The target was a kinase from Halalkaliarchaeum, possibly a single domain of it: MGDPHGPGARVESSQNGSAQNGTAENGTAQNDPPAGGRIIAICGVPGVGKTTTAEWITDHLDGQLIRTDVIRKELFPDPSYTAEERRRTYAELFDRAFEVVSAGEVAVLDATFARRRFRDRLRDRAGDTDTDVEFVEVDCAEPIVRDRIAAREGASDADFEVYLYYRYRFDPVRGEHLTVDNSNGIAETYAQLEQYFSGVGTARAGRSAEPERTPEIEQPSEAE

The starting design was a 63-residue minibinder: QRLSREELLKSFITRLLRLLREGGSPEAFREFFEEFDENNKDDDELDDEFDQFFAKNSSFPID

Predicted starting complex, target first:
């Protein structure tokens, strides 16, 4: 049940006053501003269910999903999982993300981003190109993770151990970010995502004051 | 009194599995990881050993 969560748009209207060209679309901005690419970076401990969130966001923003586990296999068919391999995997993730952005599209990154240094590198590189980046941390309560792993067909011997190892060694996510609680079933997860992403591919307060520029996507303030 | 990295990995996994088998509480896991980190947190090569172990023995991506 995707209830209407206050679809109020506030600031989107007062851009270009091209009087000659009248607003063809009746009260909608003359054009949507040129799409600037943006990056939505998922982060979270292995086992918390990041893929559900990543896929929802990709579908709803018409984005391109880029996954570190796919990249790792492409770069290293027999991976050693050294720090250098991880660095190269994330470098390729960022290269692909910025190619998507340069085409004006949304890149959705499905990764752990457990280390602050990789989150900082993404933000630094995005700052260099004036690219909007939103981190979405996916969390899931430890007892729920344990129960879900115990119920999985094909669970590995170390699945809960890997969750614990990374959970207790995860660099805290600092700064502005979104948090999705995946502890309460998929409907509750989707309700949070709908609340965060209820606007045109963004929080509803994303309209920039510069009419010919891409509107800024900003952290939603709706659920408070 | 320092063990080799392989010995540390083996010891860690054995002790973690024992704690899991005994139904450890969240507090017990936190104490276990705090003790381990107190002695090993800045050893990047040990971190690589654990990443390799979990990548081979878990169904979840670790990147």
């Amino acid at each position: 049940m995707g209830d209407p969560h206050g679809p109020g748009a506030r600031v989107e209207s007062s851009q270009n006053g091209s009087a000659q060209n009248g607003t063809a679309e009746n009260g909608t901005a003359q054009n949507d501003p040129p799409a600037g690419g943006r990056i939505i970076a998922i982060c979270g401990v292995p086992g918390v269910g990041k893929t559900t969130t990543a896929e929802w966001i990709t579908d709803h923003l018409d984005g391109q999903l880029i996954r570190t586990d796919v990249i790792r296999k492409e770069l290293f068919p027999d991976p050693s999982y050294t720090a250098e391999e991880r660095r190269r995997t994330y470098a390729e993730l960022f290269d692909r993300a910025f190619e998507v952005v340069s085409a004006g599209e949304v890149a959705v990154l499905d990764a752990t981003f457990a280390r602050r240094r990789f989150r900082d590198r993404l933000r630094d590189r995005a700052g260099d190109t004036d690219t909007d980046v939103e981190f979405v941390e996916v969390d899931c309560a430890e007892p729920i993770v344990r129960d879900r792993i115990a119920a999985r067909e094909g669970a590995s011997d170390a699945d809960f151990e890997v969750y614990l190892y990374y959970r207790y060694r995860f660099d805290p996510v600092r700064g502005e970010h979104l948090t999705v609680d995946n502890s309460n079933g998929i409907a509750e997860t989707y309700a949070q995502l709908e609340q965060y992403f209820s606007g045109v591919g963004t929080a509803r307060a994303g309209r920039s004051a510069e009419p010919e520029r891409t509107p800024e996507i900003e952290q939603p303030s709706e659920a408070e | 009194q320092r063990l080799s990295r392989e010995e540390l990995l083996k010891s860690f996994i054995t002790r973690l599995l024992r704690l899991l088998r005994e139904g450890g509480s969240p507090e017990a896991f936190r104490e276990f990881f705090e003790e381990f980190d107190e002695n090993n947190k800045d050893d990047d090569e040990l971190d690589d050993e654990f990443d390799q172990f979990f990548a081979k023995n878990s169904s979840f991506p670790i990147d």

All structures and binding effects here were computed, and would need experiments to confirm them.

With Phe50 to Gln and Ala55 to Leu, both in the binder's third helix, interaction with the target was predicted to be disfavoured. Gln50 kept the packing on target Tyr165 and added a hydrogen bond to Arg169, while Leu55 reached beyond target Tyr81 to Tyr166. However, binder Asp51 lost its hydrogen bond to that tyrosine. Neither substitution could be blamed alone, and both were dropped.

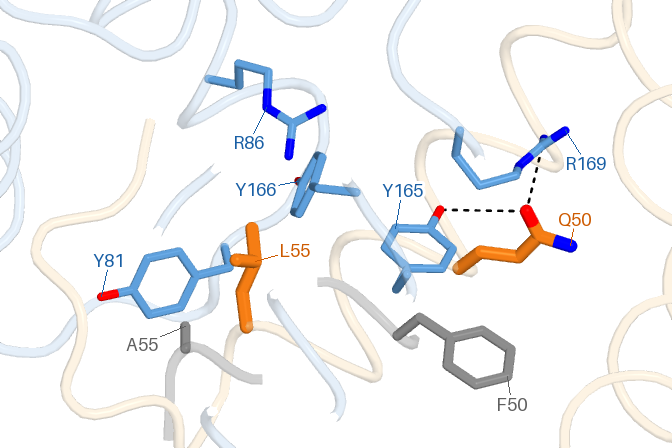
Phe50 to Gln and Ala55 to Leu near target Tyr81, Tyr165, Tyr166 and Arg169, with old side chains gray, new ones orange and target residues blue. Throughout, dashed lines are the polar contacts of just the one model drawn; the text goes by what most predictions agree on, which may be fewer bonds.

Predicted binding strength for the Asn57 to Gln, Ser59 to Lys variant seemed level with the working design. Asn57, ending the third helix, lost its backbone hydrogen bonds to target Ser156 and Ala158, and position 59 lost its bonds to Arg152 and Asp159. New contacts elsewhere, including a salt bridge from binder Asp48 to target Arg117, may have compensated. The pair was not kept.

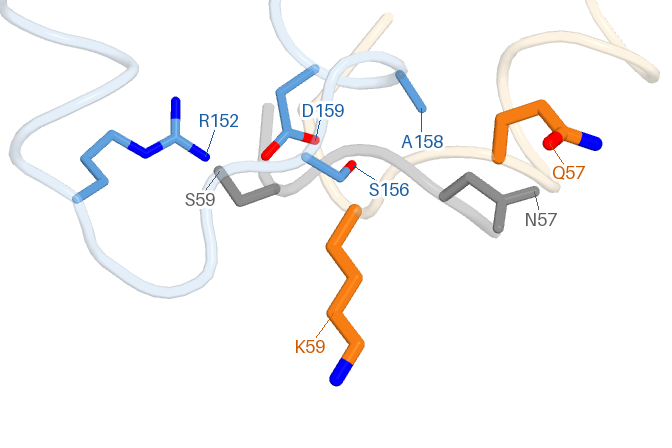
Asn57 to Gln and Ser59 to Lys near target Arg152, Ser156, Ala158 and Asp159.

Set against the working design, the Pro26 to Asp, Phe50 to Met variant was modelled to bind tighter. Position 26, in the second helix, only grazed target Tyr168 before and after, and flexible Met50 packed on Tyr165 as the ring had. Binder Arg21 gained a salt bridge to target Glu161, but the contacts did not show which substitution helped. Both entered the working design.

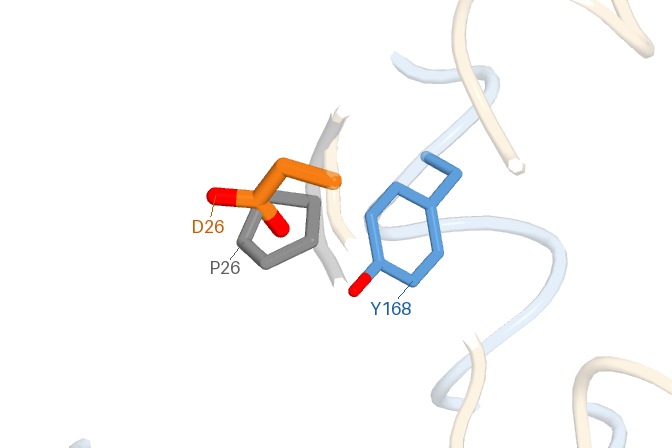
Pro26 to Asp near target Tyr168, with the old binder laid onto the new pose.

Predicted binding under Asp63 to Ile was impaired. This C-terminal aspartate had formed a salt bridge with target Arg72 and backbone hydrogen bonds to Tyr90 and Thr112. Isoleucine made no stable contact and the pose shifted, suggesting that the carboxylate helped anchor the tail. Asp63 stayed.

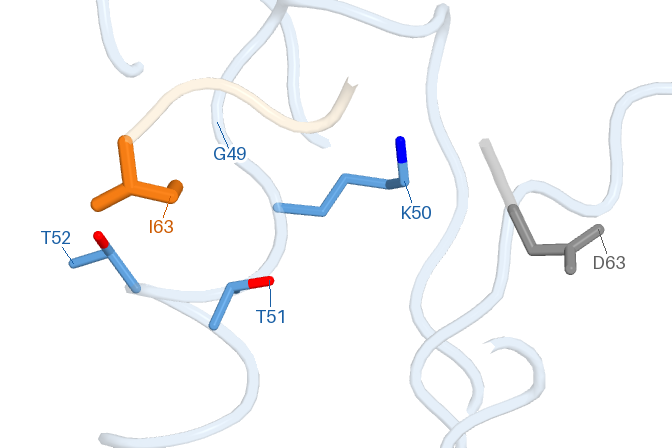
Asp63 to Ile near target Gly49, Lys50, Thr51 and Thr52, with the old binder laid onto the new pose.

Under Phe29 to Leu and Asp47 to Pro, the computed interaction was disfavoured. Leu29, in the second helix, lost the ring's packing on target Tyr168. Pro47, in the third, gave up salt bridges to target Arg115 and Arg169, and proline can also strain a helix. Either substitution could have been responsible, and neither was retained.

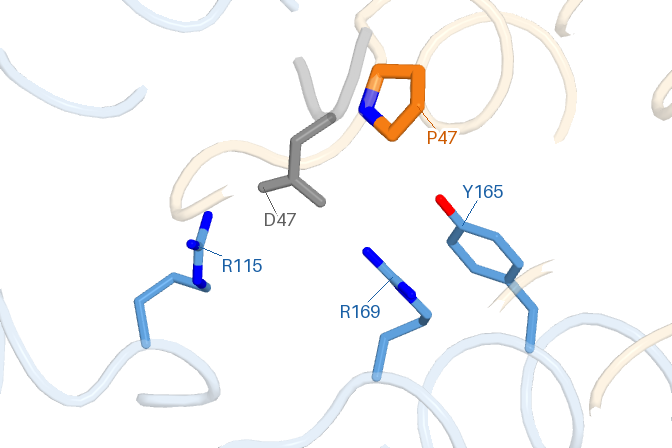
Asp47 to Pro near target Arg115, Tyr165 and Arg169.

For Asp43 to Ala, modelled binding strength seemed unchanged from the working design. Neither residue at this binder loop position made steady contact with the target, so the charge was probably dispensable. The substitution was not adopted.

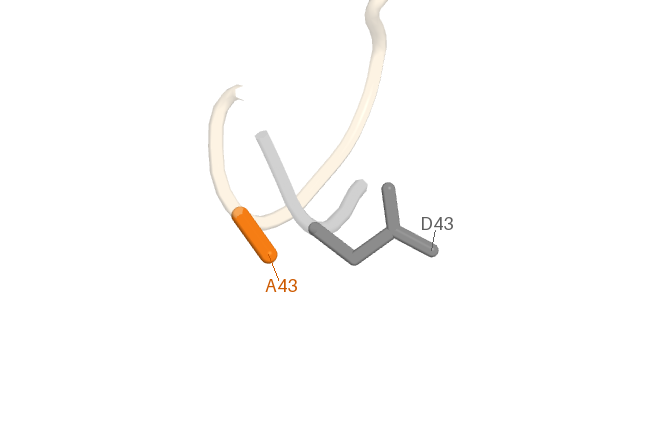
Asp43 to Ala, with no target residue close enough to draw.

Compared with the working design, the Phe29 to Trp variant was predicted to bind more weakly. The larger ring packed on target Tyr168 just as phenylalanine had, so the extra bulk found no new partner. Small contact changes elsewhere did not clearly explain the decline, and the variant was set aside.

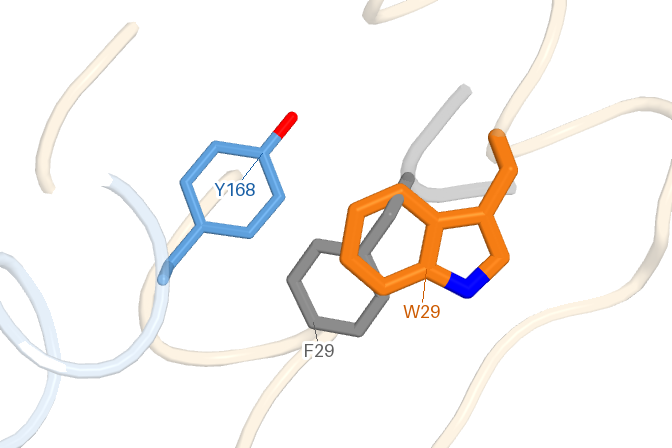
Phe29 to Trp near target Tyr168, with the old binder laid onto the new pose.

Binding under Leu20 to Lys, in the first helix, was computed to be impaired. Lysine traded packing on target Leu164 for a salt bridge to Glu161, while binder Arg21 lost its own bridge to that glutamate. The new charge seemed merely to replace an existing pairing, and was not kept.

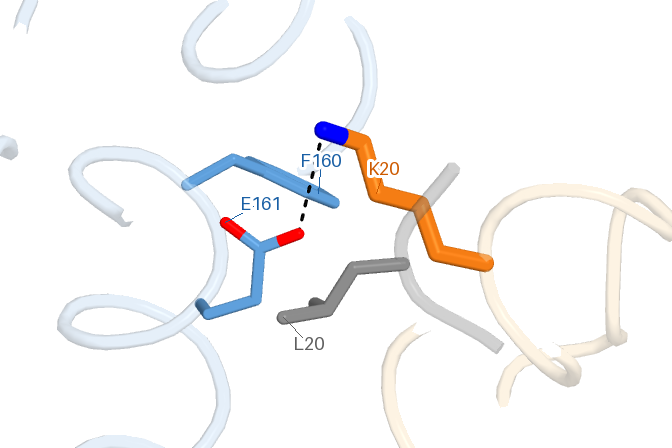
Leu20 to Lys near target Phe160 and Glu161, with the old binder laid onto the new pose.

With Gln52 to Phe, interaction with the target was expected to be disfavoured. From the third helix, glutamine had hydrogen-bonded to the backbone of target Ser80 and packed on Tyr81 and Thr82. Phenylalanine only packed on Ser80, suggesting that this target loop suited a polar partner. Gln52 remained.

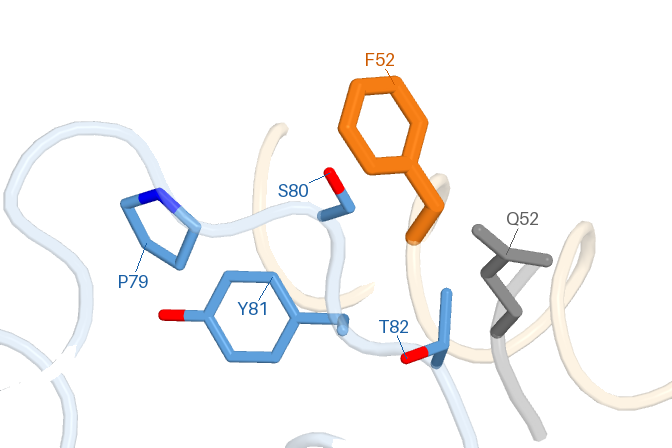
Gln52 to Phe near target Ser80, Tyr81 and Thr82.

Predicted binding strength for Leu16 to Ile appeared to match the working design. The isomer lost leucine's packing on target Tyr165, which implied that this first-helix contact contributed little. Leu16 was left in place.

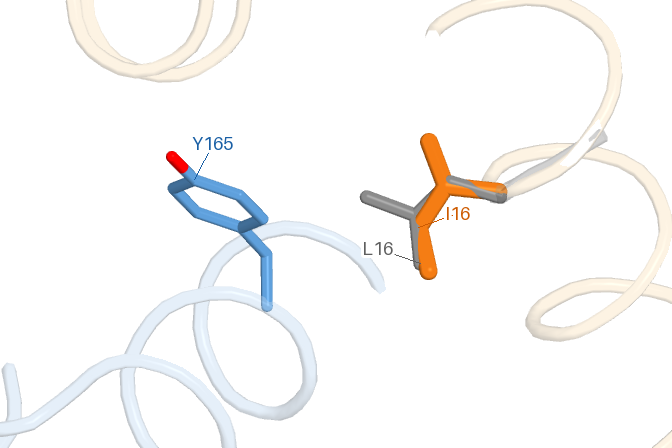
Leu16 to Ile near target Tyr165.

The Ile62 to Met variant was modelled to bind more weakly than the working design. Both tail residues packed on target Pro46 and Tyr166, but methionine exchanged Tyr81 for Val162, and its backbone bonded to Arg86 instead of Thr112. The branched isoleucine probably seated the tail better, and it stayed.

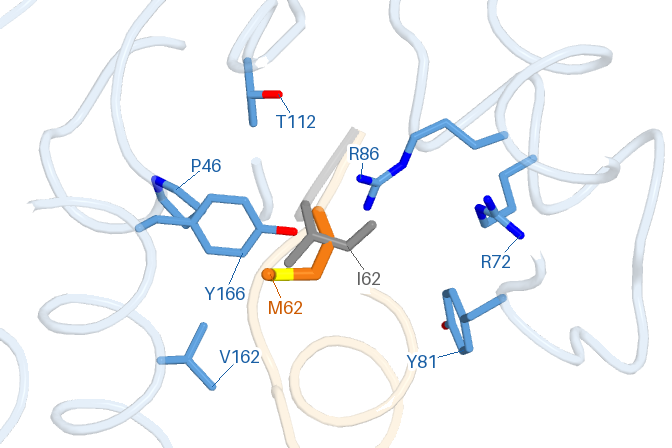
Ile62 to Met near target Pro46, Tyr81, Arg86, Thr112, Val162 and Tyr166.

Computed binding under Ser59 to Thr was preserved. Threonine retained the hydroxyl and the tail's hydrogen bonds to target Arg152 and Asp159, adding packing on the aspartate to no evident benefit. The working design kept Ser59.

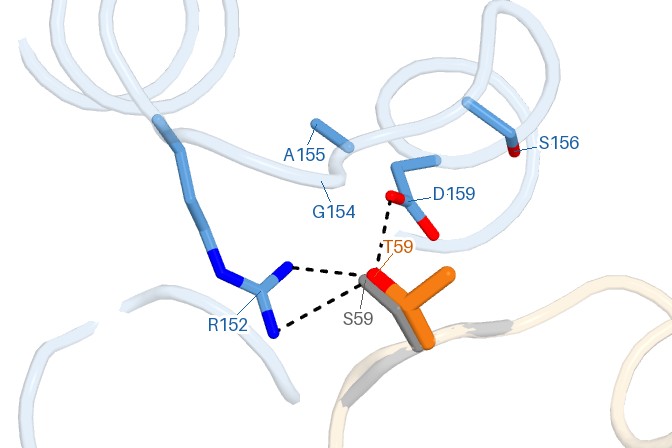
Ser59 to Thr near target Arg152, Ser156 and Asp159.

Under Leu20 to Gly, interaction with the target was predicted to be favoured. Packing on target Leu164 gave way to a backbone hydrogen bond with Arg146. Binder Leu17 gained contact with target Ala158 and Glu161, and binder Phe29 reached Leu164. Removing the side chain may have let the first helix settle in a way that leucine and lysine prevented. Gly20 was carried forward.

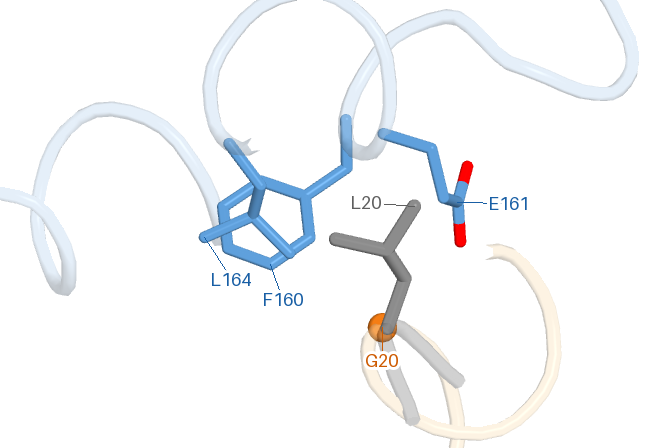
Leu20 to Gly near target Phe160, Glu161 and Leu164, with the old binder laid onto the new pose.

Modelled binding strength for Phe60 to Leu seemed lower than for the working design. The ring, in the binder's tail, had packed among target Pro46, Gly47, Ile149, Arg152 and Asp159. Leucine gained Val162 but lost Ile149 and Arg152, apparently filling the site less fully. Phe60 was retained.

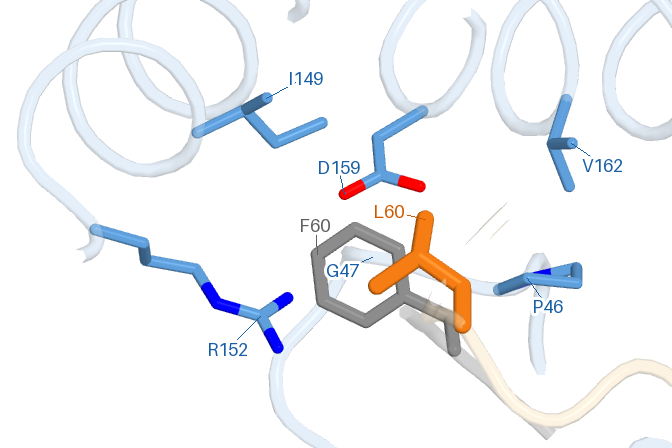
Phe60 to Leu near target Pro46, Gly47, Ile149, Arg152, Asp159 and Val162.

Relative to the working design, the Phe29 to Lys variant was predicted to bind tighter. Lysine gave up target Leu164, which binder Phe33 took over, but kept packing on Tyr168 and formed a salt bridge with Glu142. A long chain with a positive tip could plausibly serve both partners, as leucine and tryptophan could not. Lys29 joined the working design, although binder Asp26 now lay near the like charge of target Glu142.

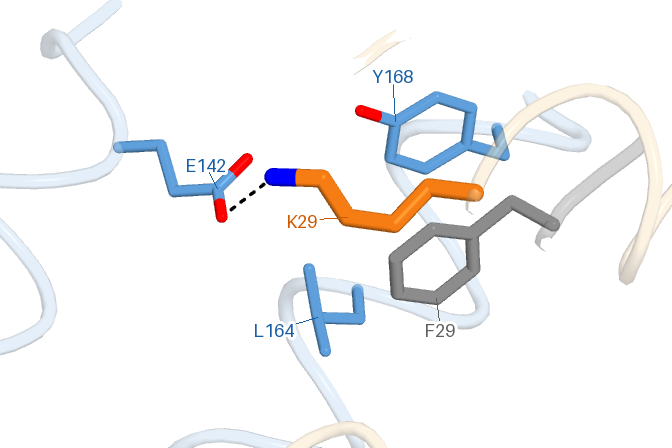
Phe29 to Lys near target Glu142, Leu164 and Tyr168.

Predicted binding under Gly20 to Leu was severely impaired. Restoring leucine recovered its packing on target Leu164, but removed the backbone bond to Arg146 and cost binder Phe33 its contact with Leu164. This supported the idea that bulk here hindered the fit, and Gly20 stayed.

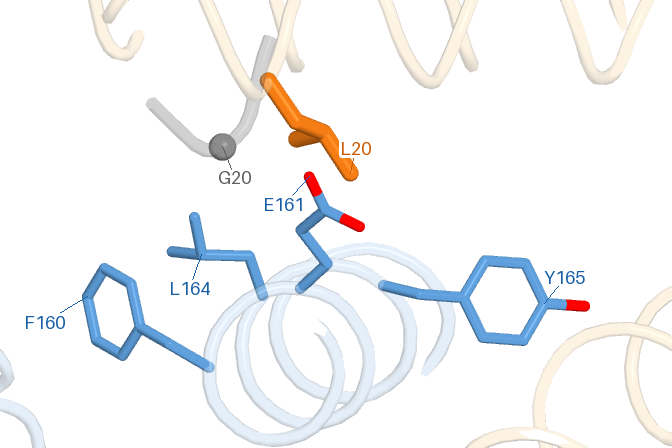
Gly20 to Leu near target Phe160, Glu161, Leu164 and Tyr165.

With Glu34 to Asn and Phe60 to Arg, the modelled interaction was disfavoured. Position 34, in the second helix, had no stable target contact in either form. Arg60 lost the ring's packing and only brushed target Asp159, making it the likelier cause, though it was not tested alone. Both were discarded.

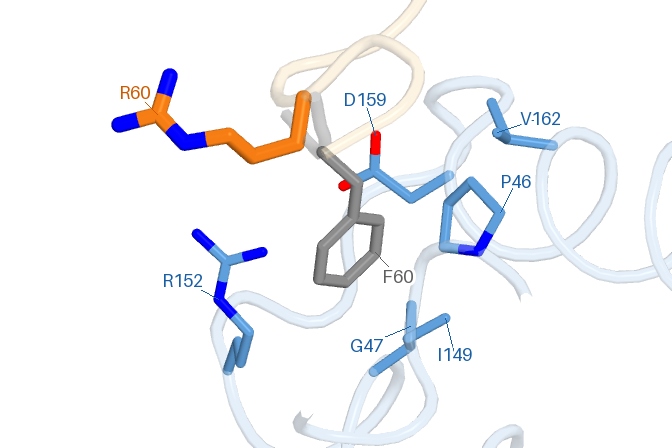
Phe60 to Arg near target Pro46, Gly47, Ile149, Arg152 and Asp159.

The best design carried Leu20 to Gly, Pro26 to Asp, Phe29 to Lys and Phe50 to Met, and was predicted to bind far better than the start, with a confidently modelled interface: QRLSREELLKSFITRLLRLGREGGSDEAKREFFEEFDENNKDDDELDDEMDQFFAKNSSFPID

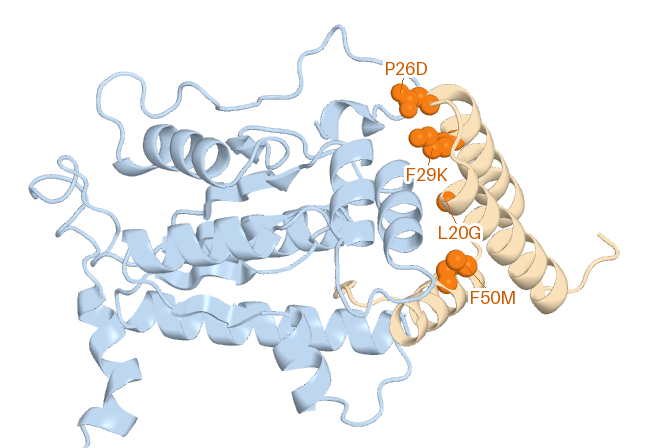
The whole final complex, target pale blue and binder pale orange, with side chains that differ from the start as orange spheres.

Overall, the predictions favoured a binder that covered the target helix around Glu161, Leu164, Tyr165 and Tyr168 with hydrophobic side chains, notably Phe33, Met50 and Phe54, and met target Arg169 and Arg86 with Asp37, Asp47 and Asp51. Of these positions, only 47 and 50 were varied, and never alone. Single substitutions favoured glycine at binder position 20 for a backbone bond to target Arg146, lysine at 29 to pair with target Glu142, and polar glutamine at 52 beside target Ser80. The tail did best with an aromatic ring at 60, a branched hydrophobe at 62 and an acid at 63 facing target Arg72. Positions 16, 43 and 59 tolerated the changes tried. The predictions argued against long side chains at 20, a larger ring at 29, loss of the ring at 60, and hydrophobic replacements for Gln52 or Asp63.